Shaping a nanobody against a DinB family protein

The target was a DinB family protein from Rhodobacterales, possibly a single domain of a longer chain, and the binder was a nanobody. Nothing here was measured experimentally: the structures and the effects on binding are all computational predictions.

Target sequence: MISVDYARTMARYNAWQNGWVAKAVQSMKPADVTKDRGAFFGSIFGTLNHLLWGDQMWLSRLADMPPPAGKITTAQDTAKHCKTVAQWAADRSRTDGQIRVWADGLRPIHLRGDLTWHSAVVDGPISQSMTMCIVTMFNHQIHHRGQVHAMLTAAGVKTADTDLPFMPDTV

Starting nanobody: QVQLQESGGGLVQAGGSLRLSCAVSGITVSDNNMYWYRQAPGKQRELVAIIGKSGYTYYADSAKGRFTISRDNTKNTVYLQMDNLKPEDTAVYYCNAWANREDYWGQGTQVTVSS

Predicted complex (target, then binder):
Amino acid sequence: MISVDYARTMARYNAWQNGWVAKAVQSMKPADVTKDRGAFFGSIFGTLNHLLWGDQMWLSRLADMPPPAGKITTAQDTAKHCKTVAQWAADRSRTDGQIRVWADGLRPIHLRGDLTWHSAVVDGPISQSMTMCIVTMFNHQIHHRGQVHAMLTAAGVKTADTDLPFMPDTV
Amino acid sequence: QVQLQESGGGLVQAGGSLRLSCAVSGITVSDNNMYWYRQAPGKQRELVAIIGKSGYTYYADSAKGRFTISRDNTKNTVYLQMDNLKPEDTAVYYCNAWANREDYWGQGTQVTVSS
Repeated sequence: MISVDYARTMARYNAWQNGWVAKAVQSMKPADVTKDRGAFFGSIFGTLNHLLWGDQMWLSRLADMPPPAGKITTAQDTAKHCKTVAQWAADRSRTDGQIRVWADGLRPIHLRGDLTWHSAVVDGPISQSMTMCIVTMFNHQIHHRGQVHAMLTAAGVKTADTDLPFMPDTV
Repeated sequence: QVQLQESGGGLVQAGGSLRLSCAVSGITVSDNNMYWYRQAPGKQRELVAIIGKSGYTYYADSAKGRFTISRDNTKNTVYLQMDNLKPEDTAVYYCNAWANREDYWGQGTQVTVSS
């Protein structure tokens, strides 16, 4: 389904995109970042929190890395994952580095077979192919960054290039 | 028992260099991802650098181009070479590992960069 090089490229892309998003939200007033804009997770900040939580959860399953802190009862609870933009930016940078390190360590054998984890939703084990799980993490990133991009442009905030072919070799 | 012990901090003038060391016991540095963090007074603890099991290195934007993470597997030690130091690099620097489903931290070493 995918190659190791796909995962490495998408890890670089994720960090590249999050870099300009972090700069953008750090330059905004906190009230504008937390403003309810009718998005599924409410605000720019709520959407960014959910996205970060999702990456941390996938890394805990894929790479035996620290799971996201806190108790989550519903998906909407993830919108409150970090309390401040400063905390979010620090955790986002760490998580992006962890994703890149994980992707660099992948070998073709790691892409075989299934990932099994405990699902609180079904109260039991769930299994999916390893490559499906990896693709899901990266697709989830793009999905929610698209929501953030739309809210940023609607708020008049300048955004950066999103097209993968324009990704610099230096990132 | 996993233990991480930082050393090599101190007072240095802007533009200077320091090399931090993290002596590790209880886990093998080449079998684990190893991290450097820092925390300035009143600020969030932030990532500085990662060295992965594979040897791949990652740097936060604030460190890129000035800092180098490395390891010596025979000494089971991780290093952070810090060049062209700036007053904003003043912080307590921490070594960290996630191993055995636990988060391990050193006690930290103070780095102070005077202008």

The site lay mainly along a helical stretch of the target from A86 to G105, with a neighbouring loop from D64 to P67 and, at the edge, T170. Residues are numbered sequentially along each chain, not by an antibody scheme.

In the starting model, the nanobody's CDR2 lay against the target's G97, R100, V101 and D104. Y35 of CDR1 met the target's Q98, while the framework residues Y37 and Q44 rested on its R94 and Q87. CDR3 reached the loop, where the binder's R101 formed a salt bridge with D64. Each variant carried one swap in the nanobody and was compared with the incumbent, the best design up to that point.

The first swap was Y58R in CDR2, where the tyrosine had packed against the target's G97 and R100. The modelled interaction got weaker. The variant had no reliable pose, so its contacts could not be read. Glycine leaves an exposed patch of helix that a flat ring can cover, and a flexible arginine may have covered it poorly while bringing positive charge near R100.

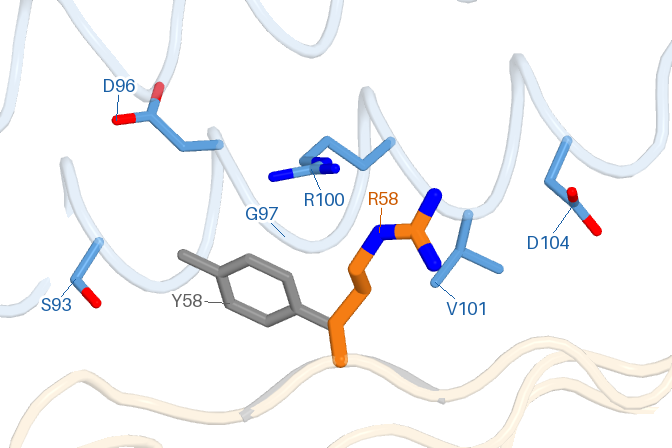
Y58R, laid onto the earlier design's pose near target G97 and R100, with the old side chain gray, the new one orange and target residues blue. Here and below, any dashes link polar atoms that lie close in one sampled model; the text counts only contacts that most of the models share.

Y58F removed only the hydroxyl from that same ring over G97 and R100. This left the modelled interaction about the same, and the starting design remained the incumbent. The pose was uncertain, but the result suggested that the hydroxyl contributed little as long as the ring stayed.

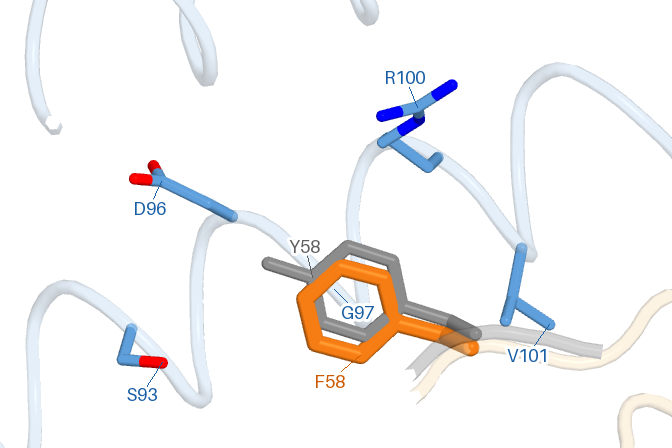
Y58F, shown with target S93, D96, G97, R100 and V101.

Y58W put a larger, double ring in place of the tyrosine on G97 and R100. A weaker modelled interaction followed, again without a dependable pose. Being aromatic was evidently not enough, and tryptophan may have been the wrong size or shape for this patch.

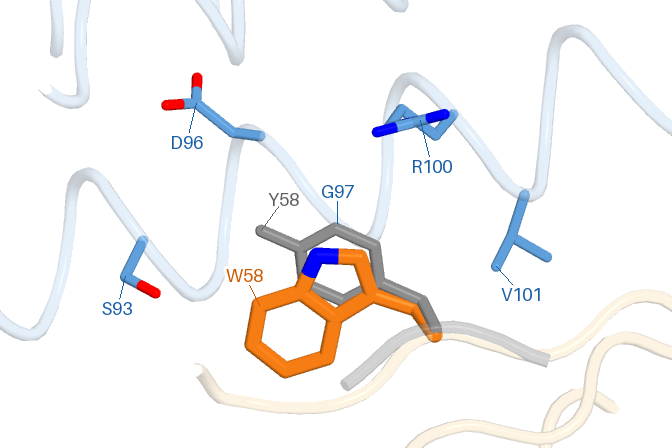
Y58W beside target G97, R100 and their neighbours.

Nearby in CDR2, Y56F took the hydroxyl off a tyrosine that hydrogen bonded to the target's R100 and packed against R100, V101 and D104. The modelled interaction got stronger, and this variant became the incumbent. Phenylalanine kept all three packing partners without the hydrogen bond. That bond was apparently dispensable, perhaps because an exposed polar pair gains little over bonding with water.

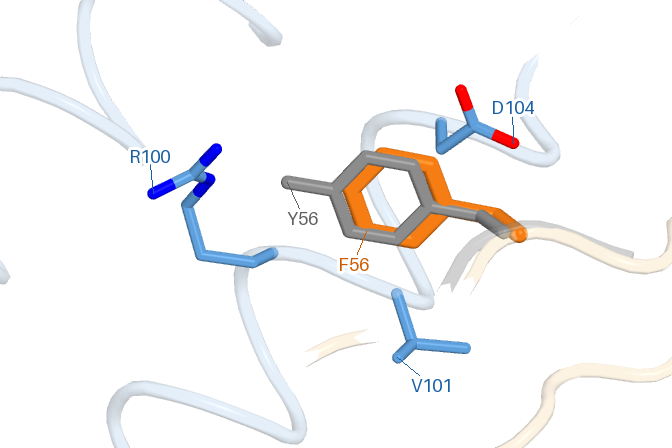
Y56F, with target R100, V101 and D104.

F56N replaced the ring lying on the target's R100, V101 and D104 with a short polar amide. The modelled interaction weakened, and the variant could not be placed with confidence. One possible reason is that an amide is a poor partner for V101 and the hydrocarbon stem of R100, since it must shed water to lie against them.

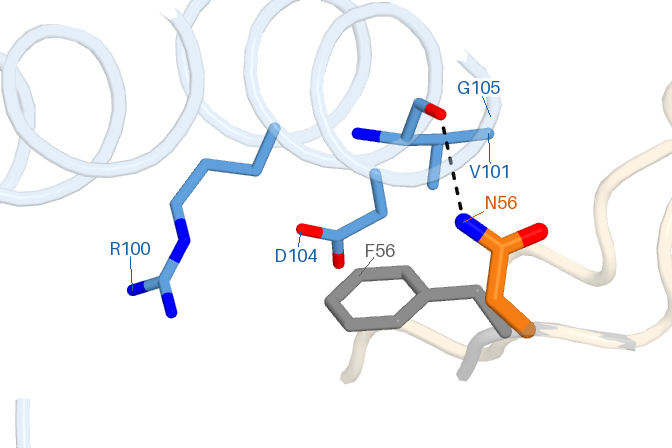
F56N next to target R100, V101, D104 and G105.

In CDR3, A99N changed an alanine that had no consistent contact with the target. The result was a weaker modelled interaction and no trustworthy pose. The contacts did not explain this, though a residue that faces away from a target can still influence the shape of its own loop.

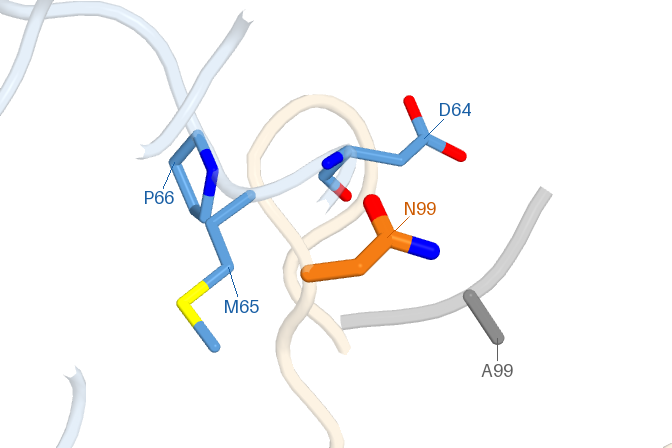
A99N, laid onto the earlier design's pose, with target D64, M65 and P66.

I50F enlarged a CDR2 residue that sat against the target's G97, Q98 and V101. The modelled interaction got much weaker, and no convincing pose emerged. Isoleucine already lay close against the helix, so a longer, rigid ring may have crowded the surface that the surrounding residues also needed to reach.

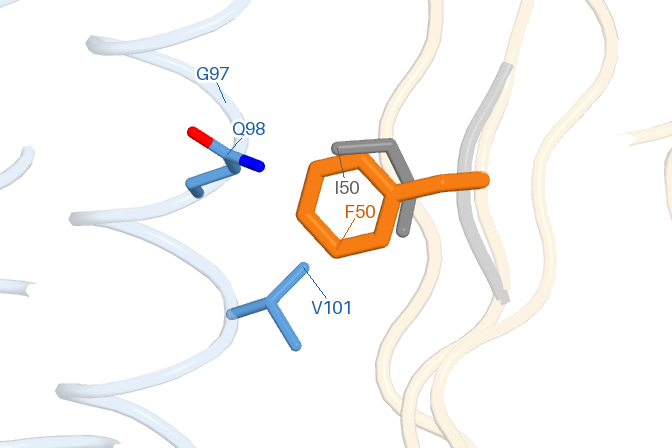
I50F, laid onto the earlier design's pose, facing target G97, Q98 and V101.

F56L exchanged the ring on the target's R100, V101 and D104 for a branched aliphatic side chain. It made the modelled interaction much weaker. With the pose unresolved, the cause was unclear, but hydrophobic character alone did not satisfy this position. Leucine's forked end may have fitted the helix badly.

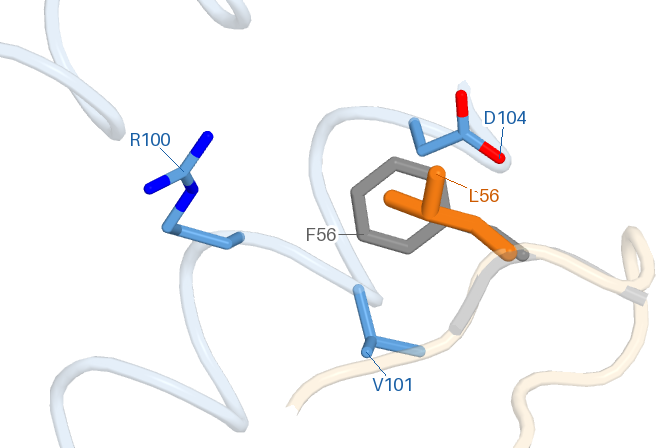
F56L alongside target R100, V101 and D104.

W98Y altered the CDR3 tryptophan, which in the incumbent hydrogen bonded to the backbone of the target's D64 and packed on M65 and P66. The modelled interaction came out weaker, with no well-defined pose. Tyrosine has a smaller ring and holds its hydrogen bond donor in a different place, so it may have reproduced neither contact well.

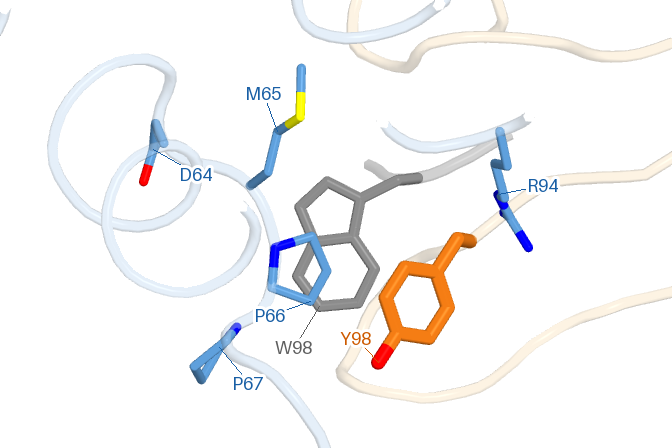
W98Y, with the target's D64 to P67 loop and R94.

N100G removed the side chain from another CDR3 residue that made no lasting contact with the target. The modelled interaction became much weaker, and the pose was uncertain. No lost contact accounted for this. Glycine frees the backbone, so a plausible inference is that CDR3 held its shape less well.

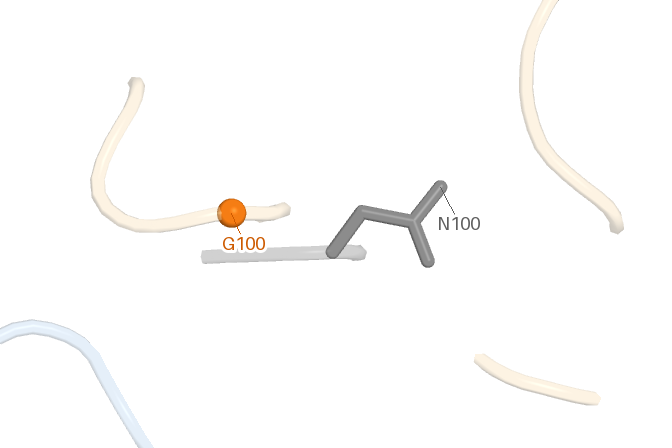
N100G, with no target residue close enough to be drawn.

F56A cut the phenylalanine on the target's R100, V101 and D104 back to a methyl group. The modelled interaction got much stronger, and the alanine variant took over as incumbent. A56 only grazed V101 and D104. Elsewhere, the binder's S54 lost its hydrogen bond to D104 and its Q44 lost contact with Q87, so added contacts could not explain the gain.

Perhaps a very small side chain let CDR2 settle more comfortably against the helix. Size could not be the whole story, because asparagine and leucine had both fared worse than phenylalanine. A flat ring may have been tolerable and a methyl better still, while those two branched side chains fitted awkwardly.

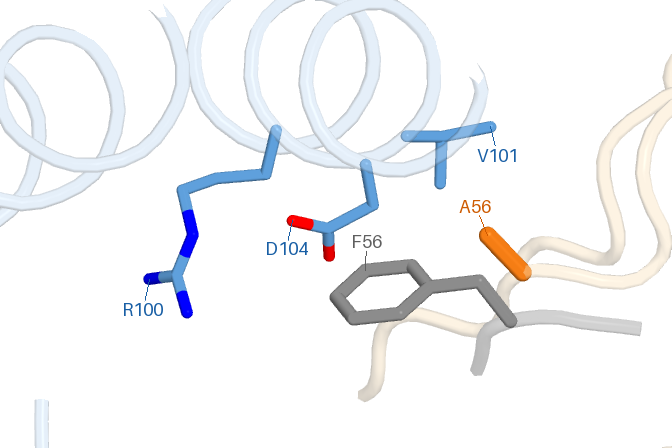
F56A, shown with target R100, V101 and D104.

In CDR1, Y35V shortened a tyrosine that both hydrogen bonded to and packed against the target's Q98. This weakened the modelled interaction. Valine made no regular contact with the target, probably because it could not reach. The binder's Y37 gained a hydrogen bond to the target's R94, and its W98 gained packing on the target's R94 and Q98, but these apparently did not make up for the tyrosine.

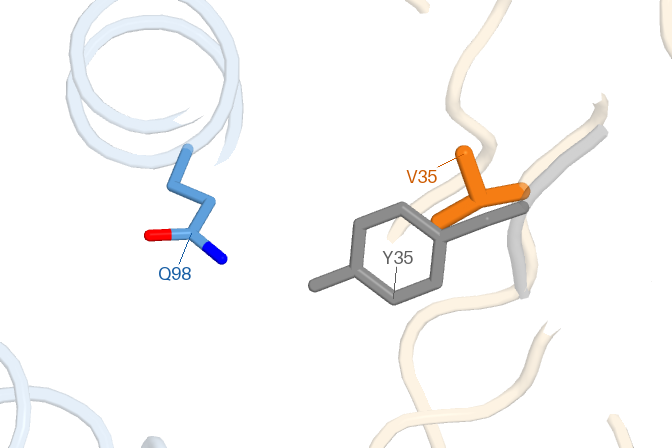
Y35V opposite target Q98.

Y35R offered a long, charged side chain in place of that same tyrosine on the target's Q98. The modelled interaction was much weaker, and the variant lacked a credible pose. Arginine has reach and can donate hydrogen bonds, but it lacks the aromatic ring, and its charge may have been unwelcome on a face bearing R94. Together with valine, it suggested that this spot needed both reach and a neutral packing surface.

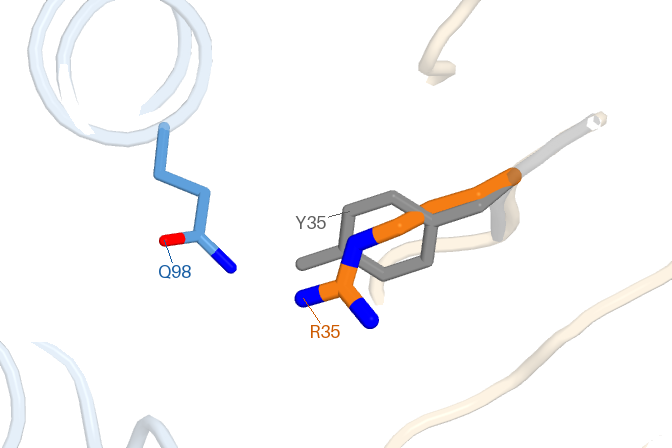
Y35R, laid onto the earlier design's pose, with target Q98.

W98F reduced the CDR3 tryptophan, now packed against the target's M65, P66 and P67, to a single nonpolar ring. The modelled interaction got weaker. Of those three partners, phenylalanine kept only P66, and the binder's I50 lost its contact with the target's Q98. Meanwhile the target's R94 gained packing from Y35, a hydrogen bond from N96 and a salt bridge from D103. The likely problem was that phenylalanine covered less of the loop and had no polar group of its own to offer in return.

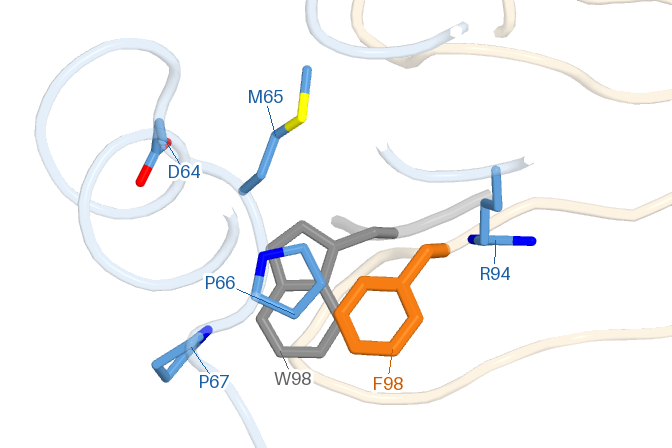
W98F beside target D64, M65, P66, P67 and R94.

Back in CDR2, S54V changed a serine that only brushed the target's V101 and G105. A weaker modelled interaction resulted. Valine did pack on G105, and the framework's K64 gained a hydrogen bond to the backbone of the target's T170, so the contacts gave no clear reason. A small polar residue may simply have suited this exposed turn better than a branched, greasy one.

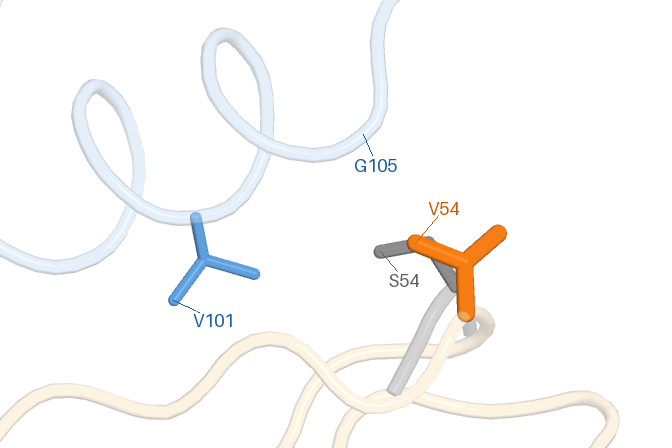
S54V near target V101 and G105.

Y58R was then tried with A56 in place, again replacing the tyrosine on the target's G97 and R100. Against this incumbent, the modelled interaction got much weaker, and the pose was again unreliable. The same direction in two backgrounds supported the idea that a flexible positive side chain was a poor substitute for the ring beside R100.

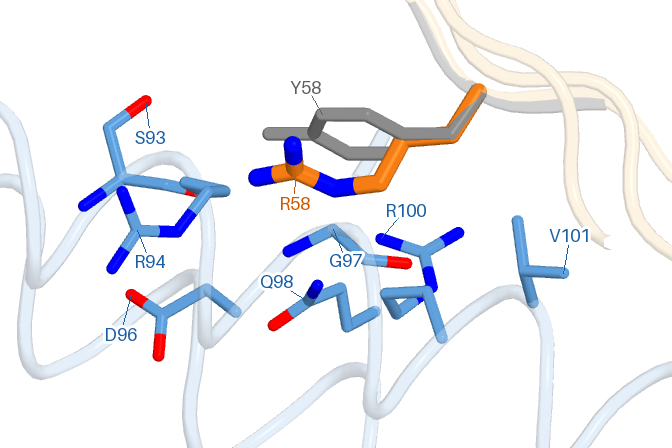
Y58R, laid onto the earlier design's pose, with target residues including R94, G97, R100 and V101.

Y58N put a short, neutral amide where the ring met the target's G97 and R100. The modelled interaction weakened sharply. Asparagine still touched G97 but no longer packed on R100. Charge repulsion could therefore not explain every loss at this position, and the results together pointed to a six-membered aromatic ring spanning both target residues.

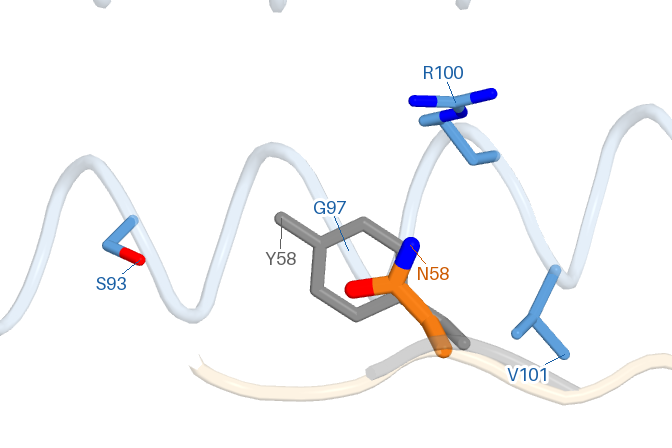
Y58N, with target S93, G97, R100 and V101.

W98Q replaced the tryptophan on the target's M65, P66 and P67 with a slimmer, flexible amide. The modelled interaction got stronger, making this variant the incumbent. The new glutamine packed on P66 and hydrogen bonded to the target's R94. That arginine also gained a hydrogen bond from the binder's Y37 and a salt bridge from its D103, while the binder's R101 picked up packing on P67. I50 lost its contact with the target's Q98.

The D103 salt bridge had also appeared with W98F, and the Y37 hydrogen bond with Y35V, so neither was sufficient alone. Glutamine may have stood apart by bonding directly to R94 while still touching the loop, something phenylalanine could not do and the stiffer tyrosine may have been badly shaped for.

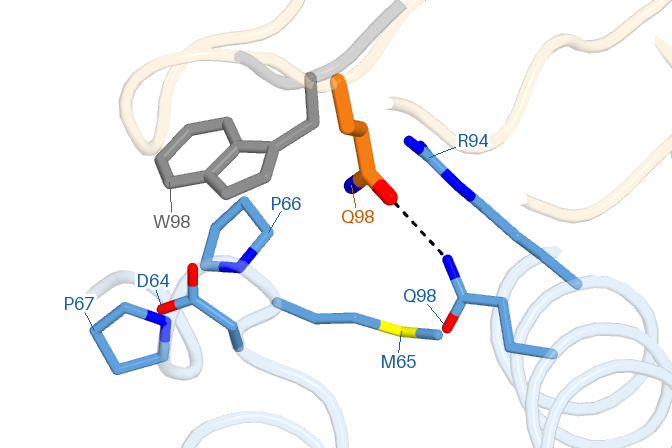
W98Q among the target's D64 to P67 loop, R94 and Q98.

The best design overall was Y56A/W98Q relative to the start. Its modelled interaction was much stronger than that of the starting nanobody, and its interface was predicted with confidence.

Final nanobody: QVQLQESGGGLVQAGGSLRLSCAVSGITVSDNNMYWYRQAPGKQRELVAIIGKSGATYYADSAKGRFTISRDNTKNTVYLQMDNLKPEDTAVYYCNAQANREDYWGQGTQVTVSS

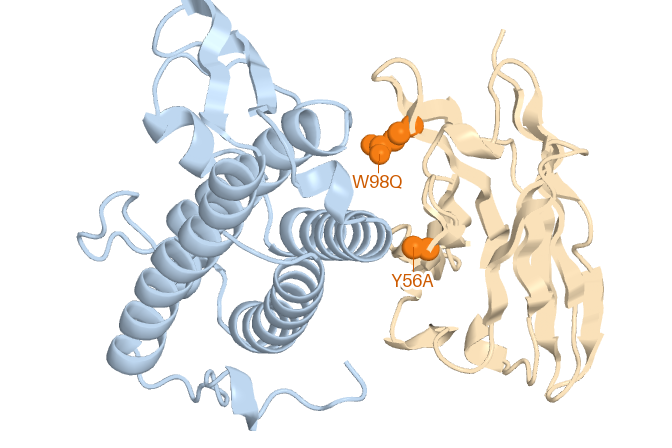
The whole final complex, with the target pale blue, the binder pale orange and the side chains that differ from the start as orange spheres.

For this target, the predictions favor a close fit along the helix. Binder position 58 wants tyrosine, or possibly phenylalanine, across the target's G97 and R100. Isoleucine suits position 50 against G97 and V101, alanine suits position 56 against V101 and D104, and tyrosine at 35 supplies both packing and a hydrogen bond to the target's Q98. Around the target's R94, the predictions favor polar partners: glutamine at binder position 98, supported by Y37 and D103. The same glutamine and the binder's R101 cover the loop prolines P66 and P67, with the framework's Q44 resting on A86 at the margin.

The predictions disfavor arginine or valine at binder position 35, phenylalanine at 50, valine at 54, leucine or asparagine at 56, arginine, tryptophan or asparagine at 58, and tyrosine or phenylalanine at 98. They also favor keeping the binder's A99 and N100, which appeared to matter even without steady contact with the target.